Our target was an ACT domain-containing protein from Opitutae.

Target sequence: MPLVIQLLPGEFAIARLPADAAIPDWARSTVFSATTRTTDELSILCPAVQIPPAVKHEAGWRLFKLRGPFNFTETGILSSVLDPLAFSRISILAHSTFDTDYVLVKQAQVEDAVRTLRNAEHTVERLT

Starting minibinder: GVSRRELDRIAREIADLAEPFFEEYGEGYLARFYEKQLRNARSYADLAFRAEFILRRIEEIARRHGAPGLVRSEAYRRLAALARELARR

Folding the sequences together gives this model.
């Protein structure tokens, strides 16, 4: 099932804070941000430039957006992206929202990811 | 070292063995994708990994469609043997 997939500009990172930490102001973004709190951690995915250097984080991620919206009854949407990437041994982070899914790939593998997704018959648009 | 020519020959054999499994079950787009990506393999280990991935997908098709004969077919056995051979090199 061919999708339109948009590579967003800029570098993203995932940060780890203690589970009981307040959500910091730097976690906000008008482009993309996600916060997930569990009993073990507060996890924050946002533009890398916003994260203070002292905060534990893993940077160097690029963000692909699946152009939605999709109905919750549709199956195989995310797997149609993840399976081709797995076949090519490209490491990912995935994040689902109400409307769609996002997939992150390390900067060094972005060109391989774009080629892989296009060979899987998806359209990949590079946003500026 | 690894010969680009030998890798291409093996990649084509893997793709040819795999194609009927996907074409017959409406997943011909996977056969085309695998063929393209097999040509990008850079080592016997890469080819082995990709062949194993394809074998697992064939098993999934067999389960989903109630067609256990697929994993007993000559083509499946040949592909499995090839994957094992590649993993040893």
């Amino acid at each position: 099932m061919p999708l339109v997939i948009q590579l967003l500009p800029g570098e993203f990172a995932i940060a780890r804070l203690p589970a009981d930490a307040a959500i910091p102001d730097w976690a906000r973004s008008t482009v993309f941000s996600a916060t997930t709190r569990t009993t073990d951690e507060l996890s924050i995915l946002c533009p890398a430039v916003q994260i203070p250097p002292a905060v534990k984080h893993e940077a160097g991620w690029r963000l692909f957006k699946l152009r939605g919206p999709f109905n919750f009854t549709e199956t195989g949407i995310l797997s149609s992206v993840l399976d081709p990437l797995a076949f090519s041994r490209i490491s990912i982070l995935a994040h689902s929202t109400f409307d769609t899914d996002y997939v992150l790939v390390k900067q060094a593998q972005v060109e391989d990811a774009v080629r892989t997704l296009r060979n899987a018959e998806h359209t990949v648009e590079r946003l500026t | 070292g690894v010969s680009r020519r030998e890798l291409d020959r093996i990649a084509r054999e893997i793709a040819d063995l795999a194609e009927p499994f996907f074409e017959e079950y409406g997943e011909g787009y996977l056969a085309r994708f695998y063929e393209k990506q097999l040509r990008n393999a850079r080592s016997y280990a890469d080819l082995a990994f990709r062949a194993e991935f394809i074998l697992r997908r064939i098993e999934e098709i067999a389960r989903r469609h109630g067609a256990p004969g697929l994993v007993r077919s000559e083509a499946y056995r040949r592909l499995a043997a090839l994957a094992r051979e590649l993993a040893r090199r």

All the structures and binding outcomes here came from computational prediction, and none was measured at the bench.

We begin with R57E, which was predicted to rank far below the parent, at this point the starting binder. R57, on the binder's third helix, had only grazed the target's D83, and with glutamate there the model could not settle on a bound arrangement. The mutation put a negative charge near an aspartate, so repulsion may have added to the cost of losing the arginine.

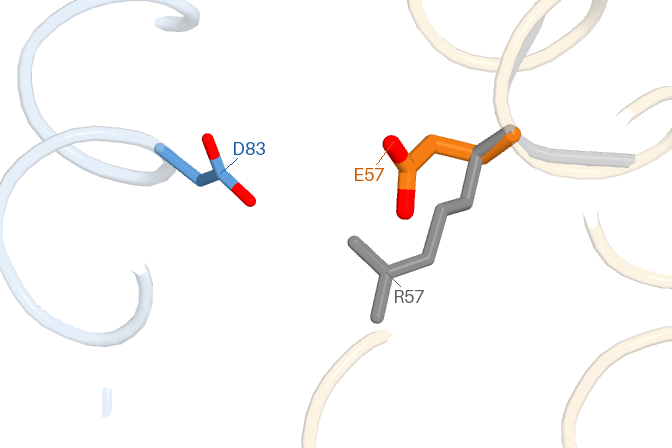
R57E, laid onto the parent's pose near the target's D83, with the old side chain in gray, the new one in orange and target residues in blue. These views use one predicted model apiece and draw its polar contacts as dashes; a bond that most other predictions lack is treated as absent in the text.

Think of the next design, Q37K, as a downgrade to predicted binding. On the binder's second helix, Q37 had rested against the target's F87 and hydrogen-bonded to its S88, T116 and N119. Lysine kept the contacts with F87 and S88 but lost the others, and a new bond from the binder's K36 to the backbone of the target's N119 did not make up for them. A neutral amide, able both to donate and to accept hydrogen bonds, probably suited this spot better than a charged group.

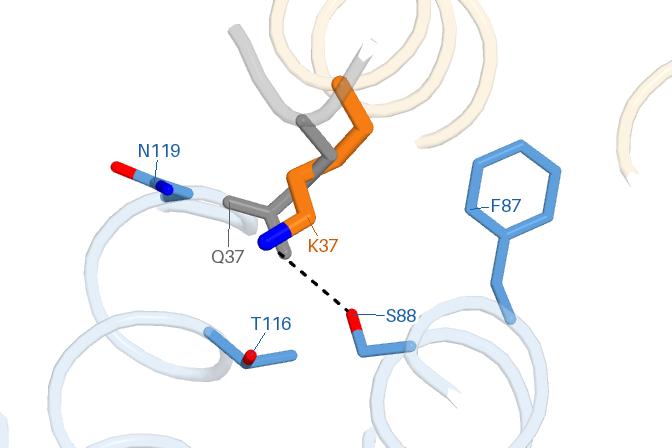
Q37K, with the target's F87, S88, T116 and N119.

The R57H variant's modelled binding underperformed the parent's. Where arginine had brushed the target's D83, histidine made no lasting contact. It is shorter and mostly uncharged, which suggests that reach and positive charge mattered even for so faint a contact.

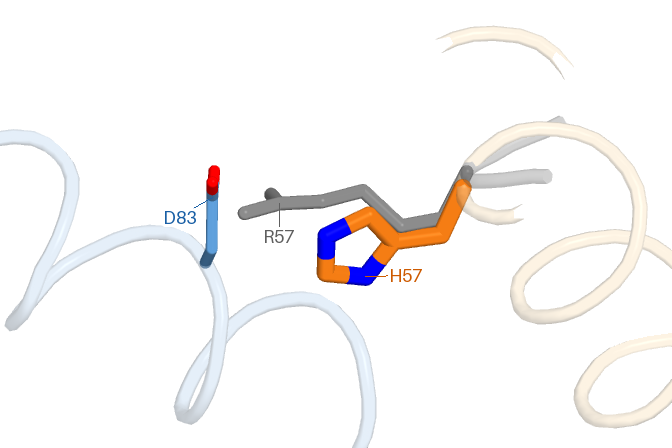
R57H, with the target's D83.

The model said F53M weakened the interface. The binder's F53, on the third helix, had lain against the target's A86 and F87, and methionine touched the same residues. The difference may lie in the quality of the packing, since a flexible chain offers less flat surface than a rigid aromatic ring.

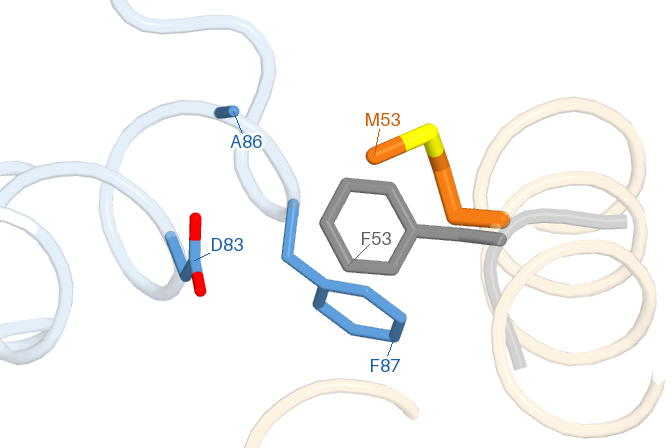
F53M, with the target's D83, A86 and F87.

Compared with the parent, F33E was predicted to reduce affinity sharply. From the binder's second helix, F33 had nestled among the target's P84, F87, T116, N119 and A120. With glutamate, no reliable complex emerged. A carboxylate would be costly to bury in that largely nonpolar hollow, and it could not replace the ring's packing.

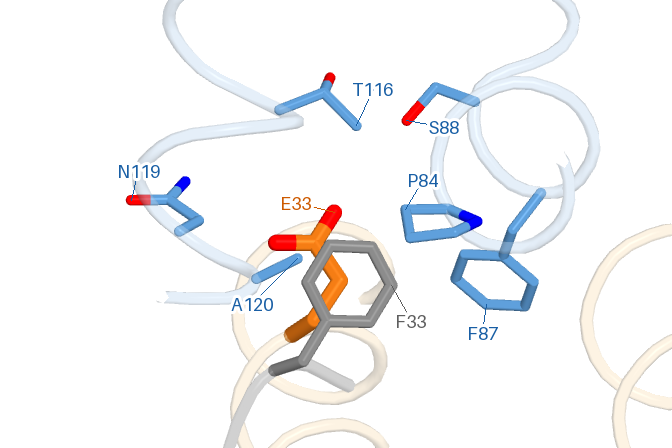
F33E, with the target's P84, F87, S88, T116, N119 and A120.

With R50A, the binder likely ranked above the parent. Arginine at this third-helix position had leaned on the target's F87, and alanine still touched it, but the binder shifted on the target. The binder's Y29 now packed against the target's M1 and S80 and hydrogen-bonded to the backbone of M1. Meanwhile, the binder's K36 lost its packing on the target's N119, and Q37 gave up its bonds to the target's S88 and T116. Trimming a long, charged side chain may have let the binder settle into a better overall fit. R50A was carried forward as the new parent.

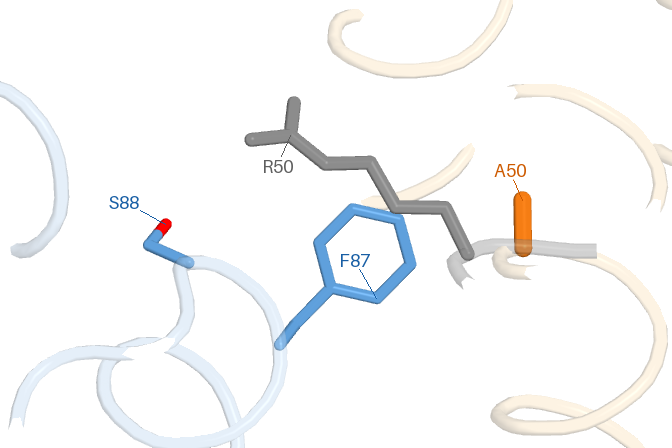
R50A, with the target's F87 and S88.

F49H, made on that background, was an upgrade to predicted binding. The binder's neighbouring F49 had packed against the target's F87 and R89. Histidine preserved that packing and added a hydrogen bond to the backbone of F87, something a phenyl ring cannot supply. Farther away, the binder's Y29 picked up the target's P2 and E121, and the binder's E60 bonded to the target's S79. A ring that could both pack and hydrogen-bond plausibly suited this partly polar site. The parent became R50A/F49H.

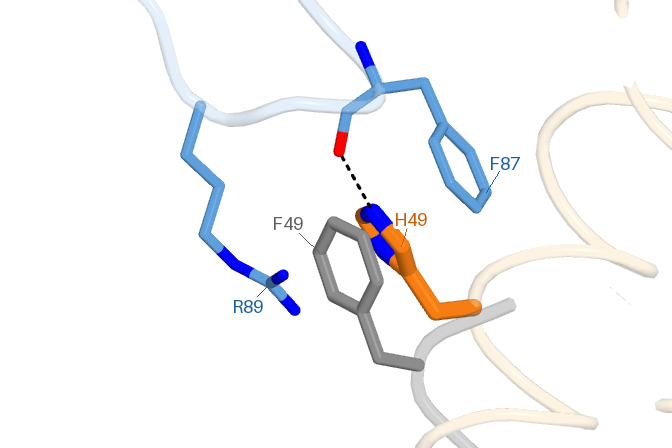
F49H, with the target's F87 and R89.

The A67V variant's computed binding paralleled the parent's. Position 67 lies in a binder loop, and neither alanine nor valine made persistent contact with the target. The extra bulk apparently had nothing to engage, and the mutation was not kept.

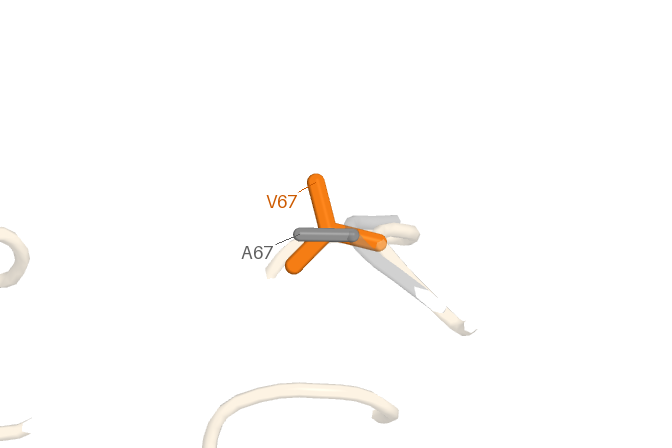
A67V, with no target residue near enough to be drawn.

According to the model, L30M left the interface about as strong as before. L30, on the binder's second helix, had packed on the target's P84, and methionine, similar in size and also hydrophobic, did likewise. A hydrogen bond appeared between the binder's R57 and the backbone of the target's S79, but brought no clear benefit. The parent kept its leucine.

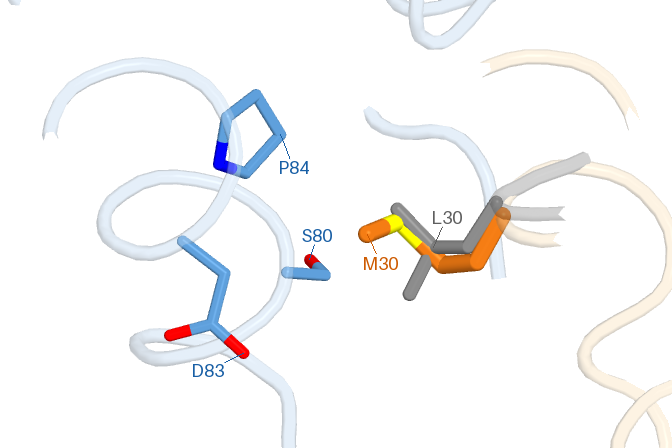
L30M, with the target's S80, D83 and P84.

L30V, by comparison with the parent, was predicted to cut affinity severely. Leucine had reached the target's P84, whereas with valine the model found no convincing way to dock the binder. Valine is shorter than leucine or methionine and branches at the beta carbon, which helices accommodate less well. Either feature could have disturbed the packing.

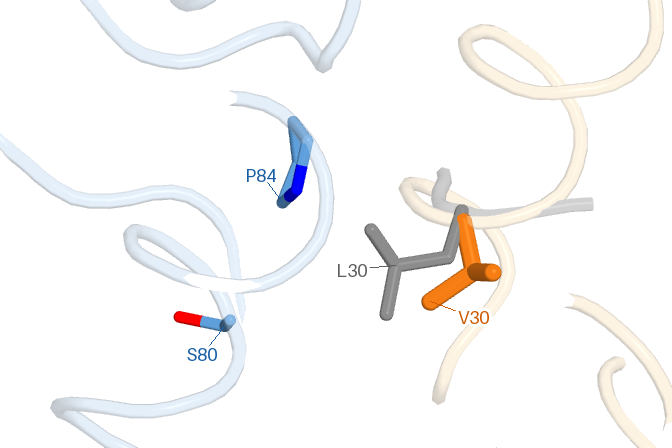
L30V, laid onto the parent's pose near the target's S80 and P84.

With F53R, the binder was expected to rank far below the parent. The ring that had covered the target's A86 and F87 gave way to a charged side chain, and no trustworthy binding mode remained. Taken with the milder loss from methionine, this suggested that the site wanted a hydrophobic partner, preferably an aromatic one.

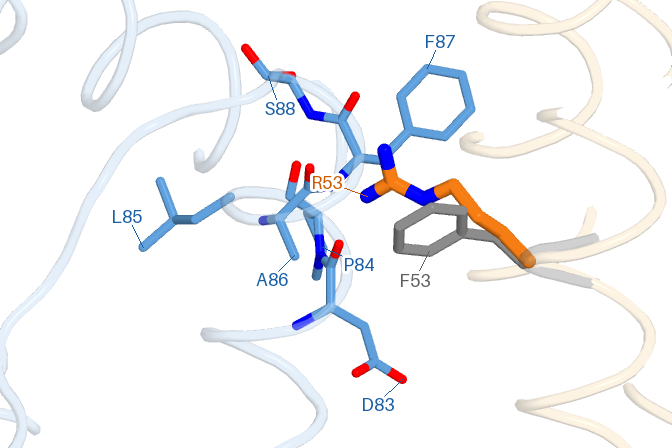
F53R, laid onto the parent's pose near the target's D83, P84, L85, A86, F87 and S88.

Q37D amounted to a large downgrade in predicted binding. In this parent, the binder's Q37 simply packed on the target's F87, and with aspartate the placement of the binder became uncertain. Lost hydrogen bonds to the target therefore could not be the whole story at this position. Both lysine and aspartate had fared worse than glutamine, perhaps because charge was unwelcome beside F87, with aspartate also too short to pack well.

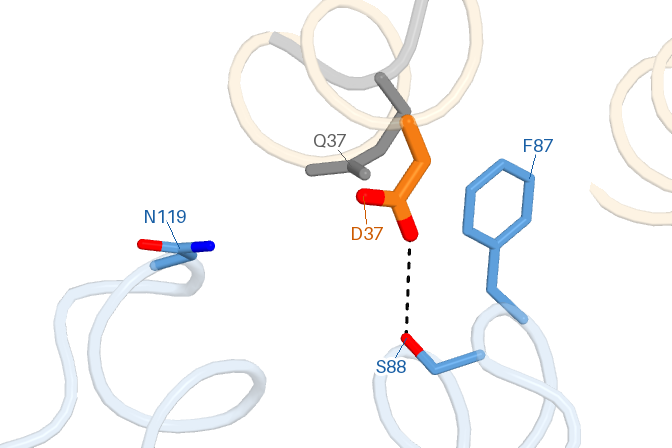
Q37D, with the target's F87, S88 and N119.

The Y34W variant's modelled binding fell far short of the parent's. Y34, on the binder's second helix, had packed on the target's F87. Tryptophan did too, but the binder moved. Its L30 gained contact with the target's F87, its K36 with N119 and its Q37 with S88, while its Y29 lost hold of the target's M1 and P2. The larger ring seems to have pushed the binder out of the arrangement it had adopted with R50A.

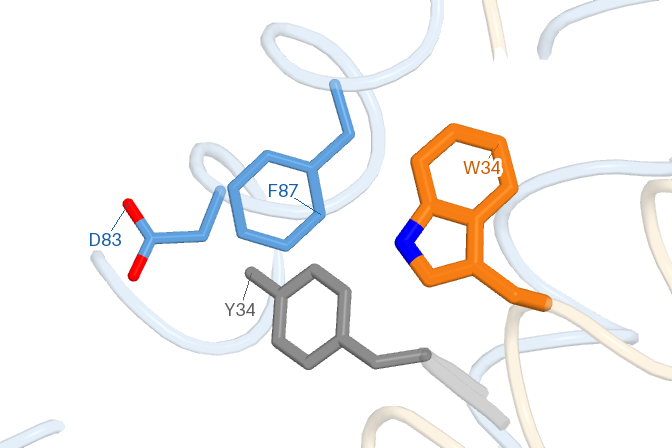
Y34W, with the target's D83 and F87.

The model indicated that L30I weakened the interface. Isoleucine packed on the target's P84 as leucine had, but the binder's R64 lost its contact with the target's G76. Leucine and methionine had now done better than isoleucine and valine, which pointed to beta branching as the likely problem. Isoleucine's extra carbon may explain why it suffered less than valine.

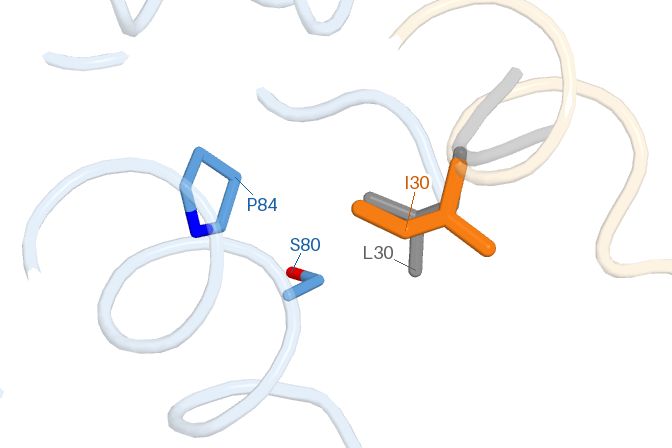
L30I, with the target's S80 and P84.

Relative to the parent, R64W was predicted to enhance affinity. Near the end of the binder's third helix, R64 had lain against T75 and G76 in a target loop. Tryptophan covered the same residues, and the design improved even though the bond between the binder's E60 and the target's S79 disappeared. Glycine leaves the backbone exposed, and a broad, flat indole probably fitted that surface better than a flexible arginine. The parent became R50A/F49H/R64W.

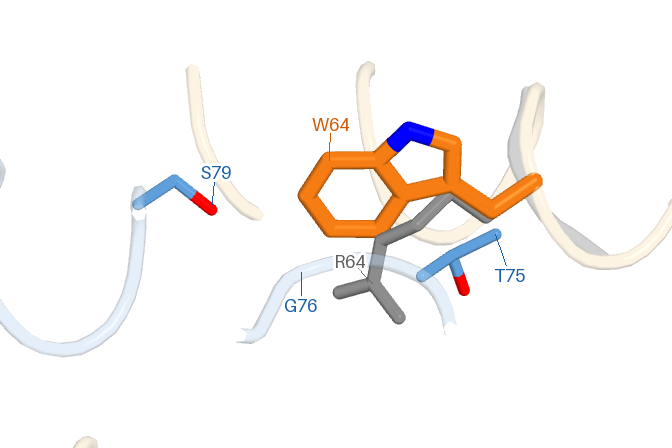
R64W, with the target's T75, G76 and S79.

With R57M, the binder likely ranked far below this new parent. By now the binder's R57 was well engaged, forming a salt bridge with the target's D83 and hydrogen bonds to its S79 and the backbone of G76. With methionine, the model could not place the binder with confidence. Methionine has much of arginine's length but lacks its charged, hydrogen-bonding tip, so length alone appeared insufficient.

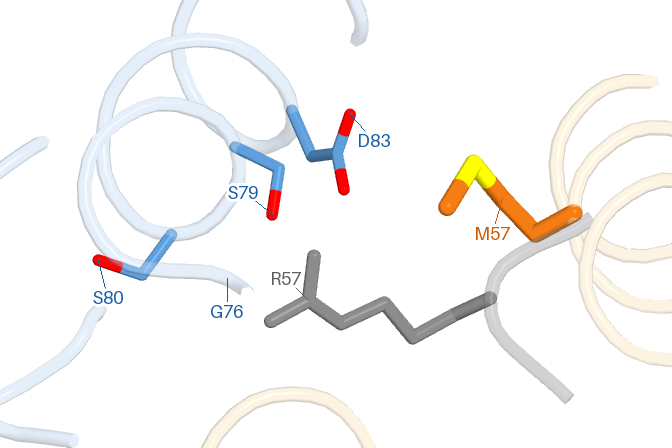
R57M, with the target's G76, S79, S80 and D83.

Think of R57T as a major downgrade to predicted binding. Threonine only skimmed the target's D83 and reproduced none of arginine's polar interactions. The binder's H49 gained a hydrogen bond to the target's R89, and its W64 reached the target's S79, but these did not compensate. Every replacement tried at position 57 had fared worse, consistent with a need for both reach and positive charge.

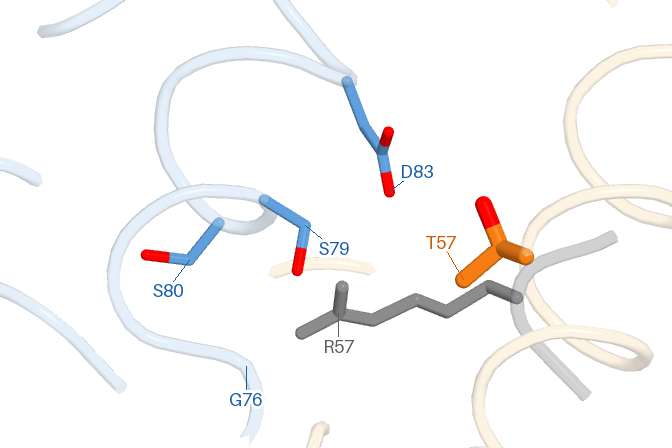
R57T, with the target's G76, S79, S80 and D83.

The K36R variant's predicted binding was on a par with the parent's. On the binder's second helix, K36 had hydrogen-bonded to the backbone of the target's N119. Arginine kept that bond and added a salt bridge to the target's E121. That glutamate may have had little more to offer, given that the binder's R32 also paired with it. The lysine stayed.

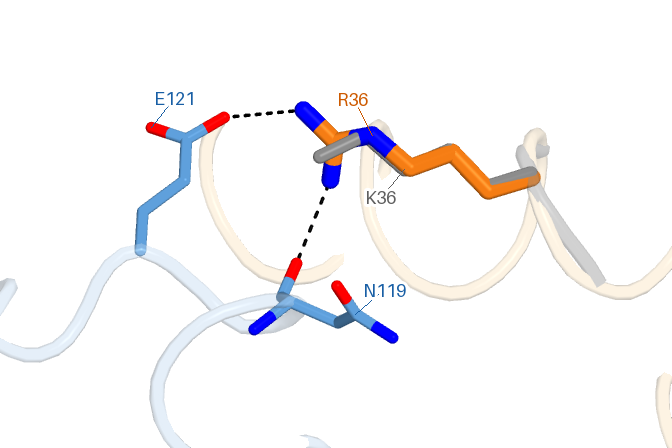
K36R, with the target's N119 and E121.

The best design overall was R50A/F49H/R64W. It was predicted to bind far better than the starting binder, and its interface was modelled with confidence.

Final sequence: GVSRRELDRIAREIADLAEPFFEEYGEGYLARFYEKQLRNARSYADLAHAAEFILRRIEEIARWHGAPGLVRSEAYRRLAALARELARR

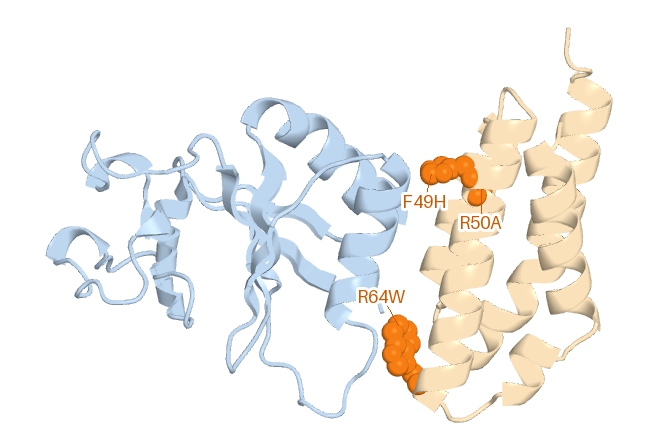
The final complex, with the target in pale blue, the binder in pale orange and the side chains that differ from the start as orange spheres.

So what did this target want from a binder? The predictions favored close, uncharged packing around the target's F87 and its neighbours P84 and A86. On the binder, that meant phenylalanine at 33 and 53, tyrosine at 34, glutamine at 37, a small alanine at 50, and leucine or methionine at 30. Histidine at 49 combined packing with a hydrogen bond to the target's backbone.

Around that core, the predictions favored arginine at binder position 57, reaching the target's D83, S79 and G76, and tryptophan at 64, lying over the target's T75 and G76. Lysine and arginine served equally at 36. The binder's Y29, against the target's N-terminus, and its R32, paired with the target's E121, also featured in the modelled interface, although neither was mutated.

What the predictions advised against was charge at binder positions 33, 37 or 53, beta branching at 30, a larger ring at 34, and giving up the arginine at 57. They also cautioned against judging a mutation by its new contacts alone, since several designs gained a hydrogen bond or salt bridge with no improvement in predicted binding.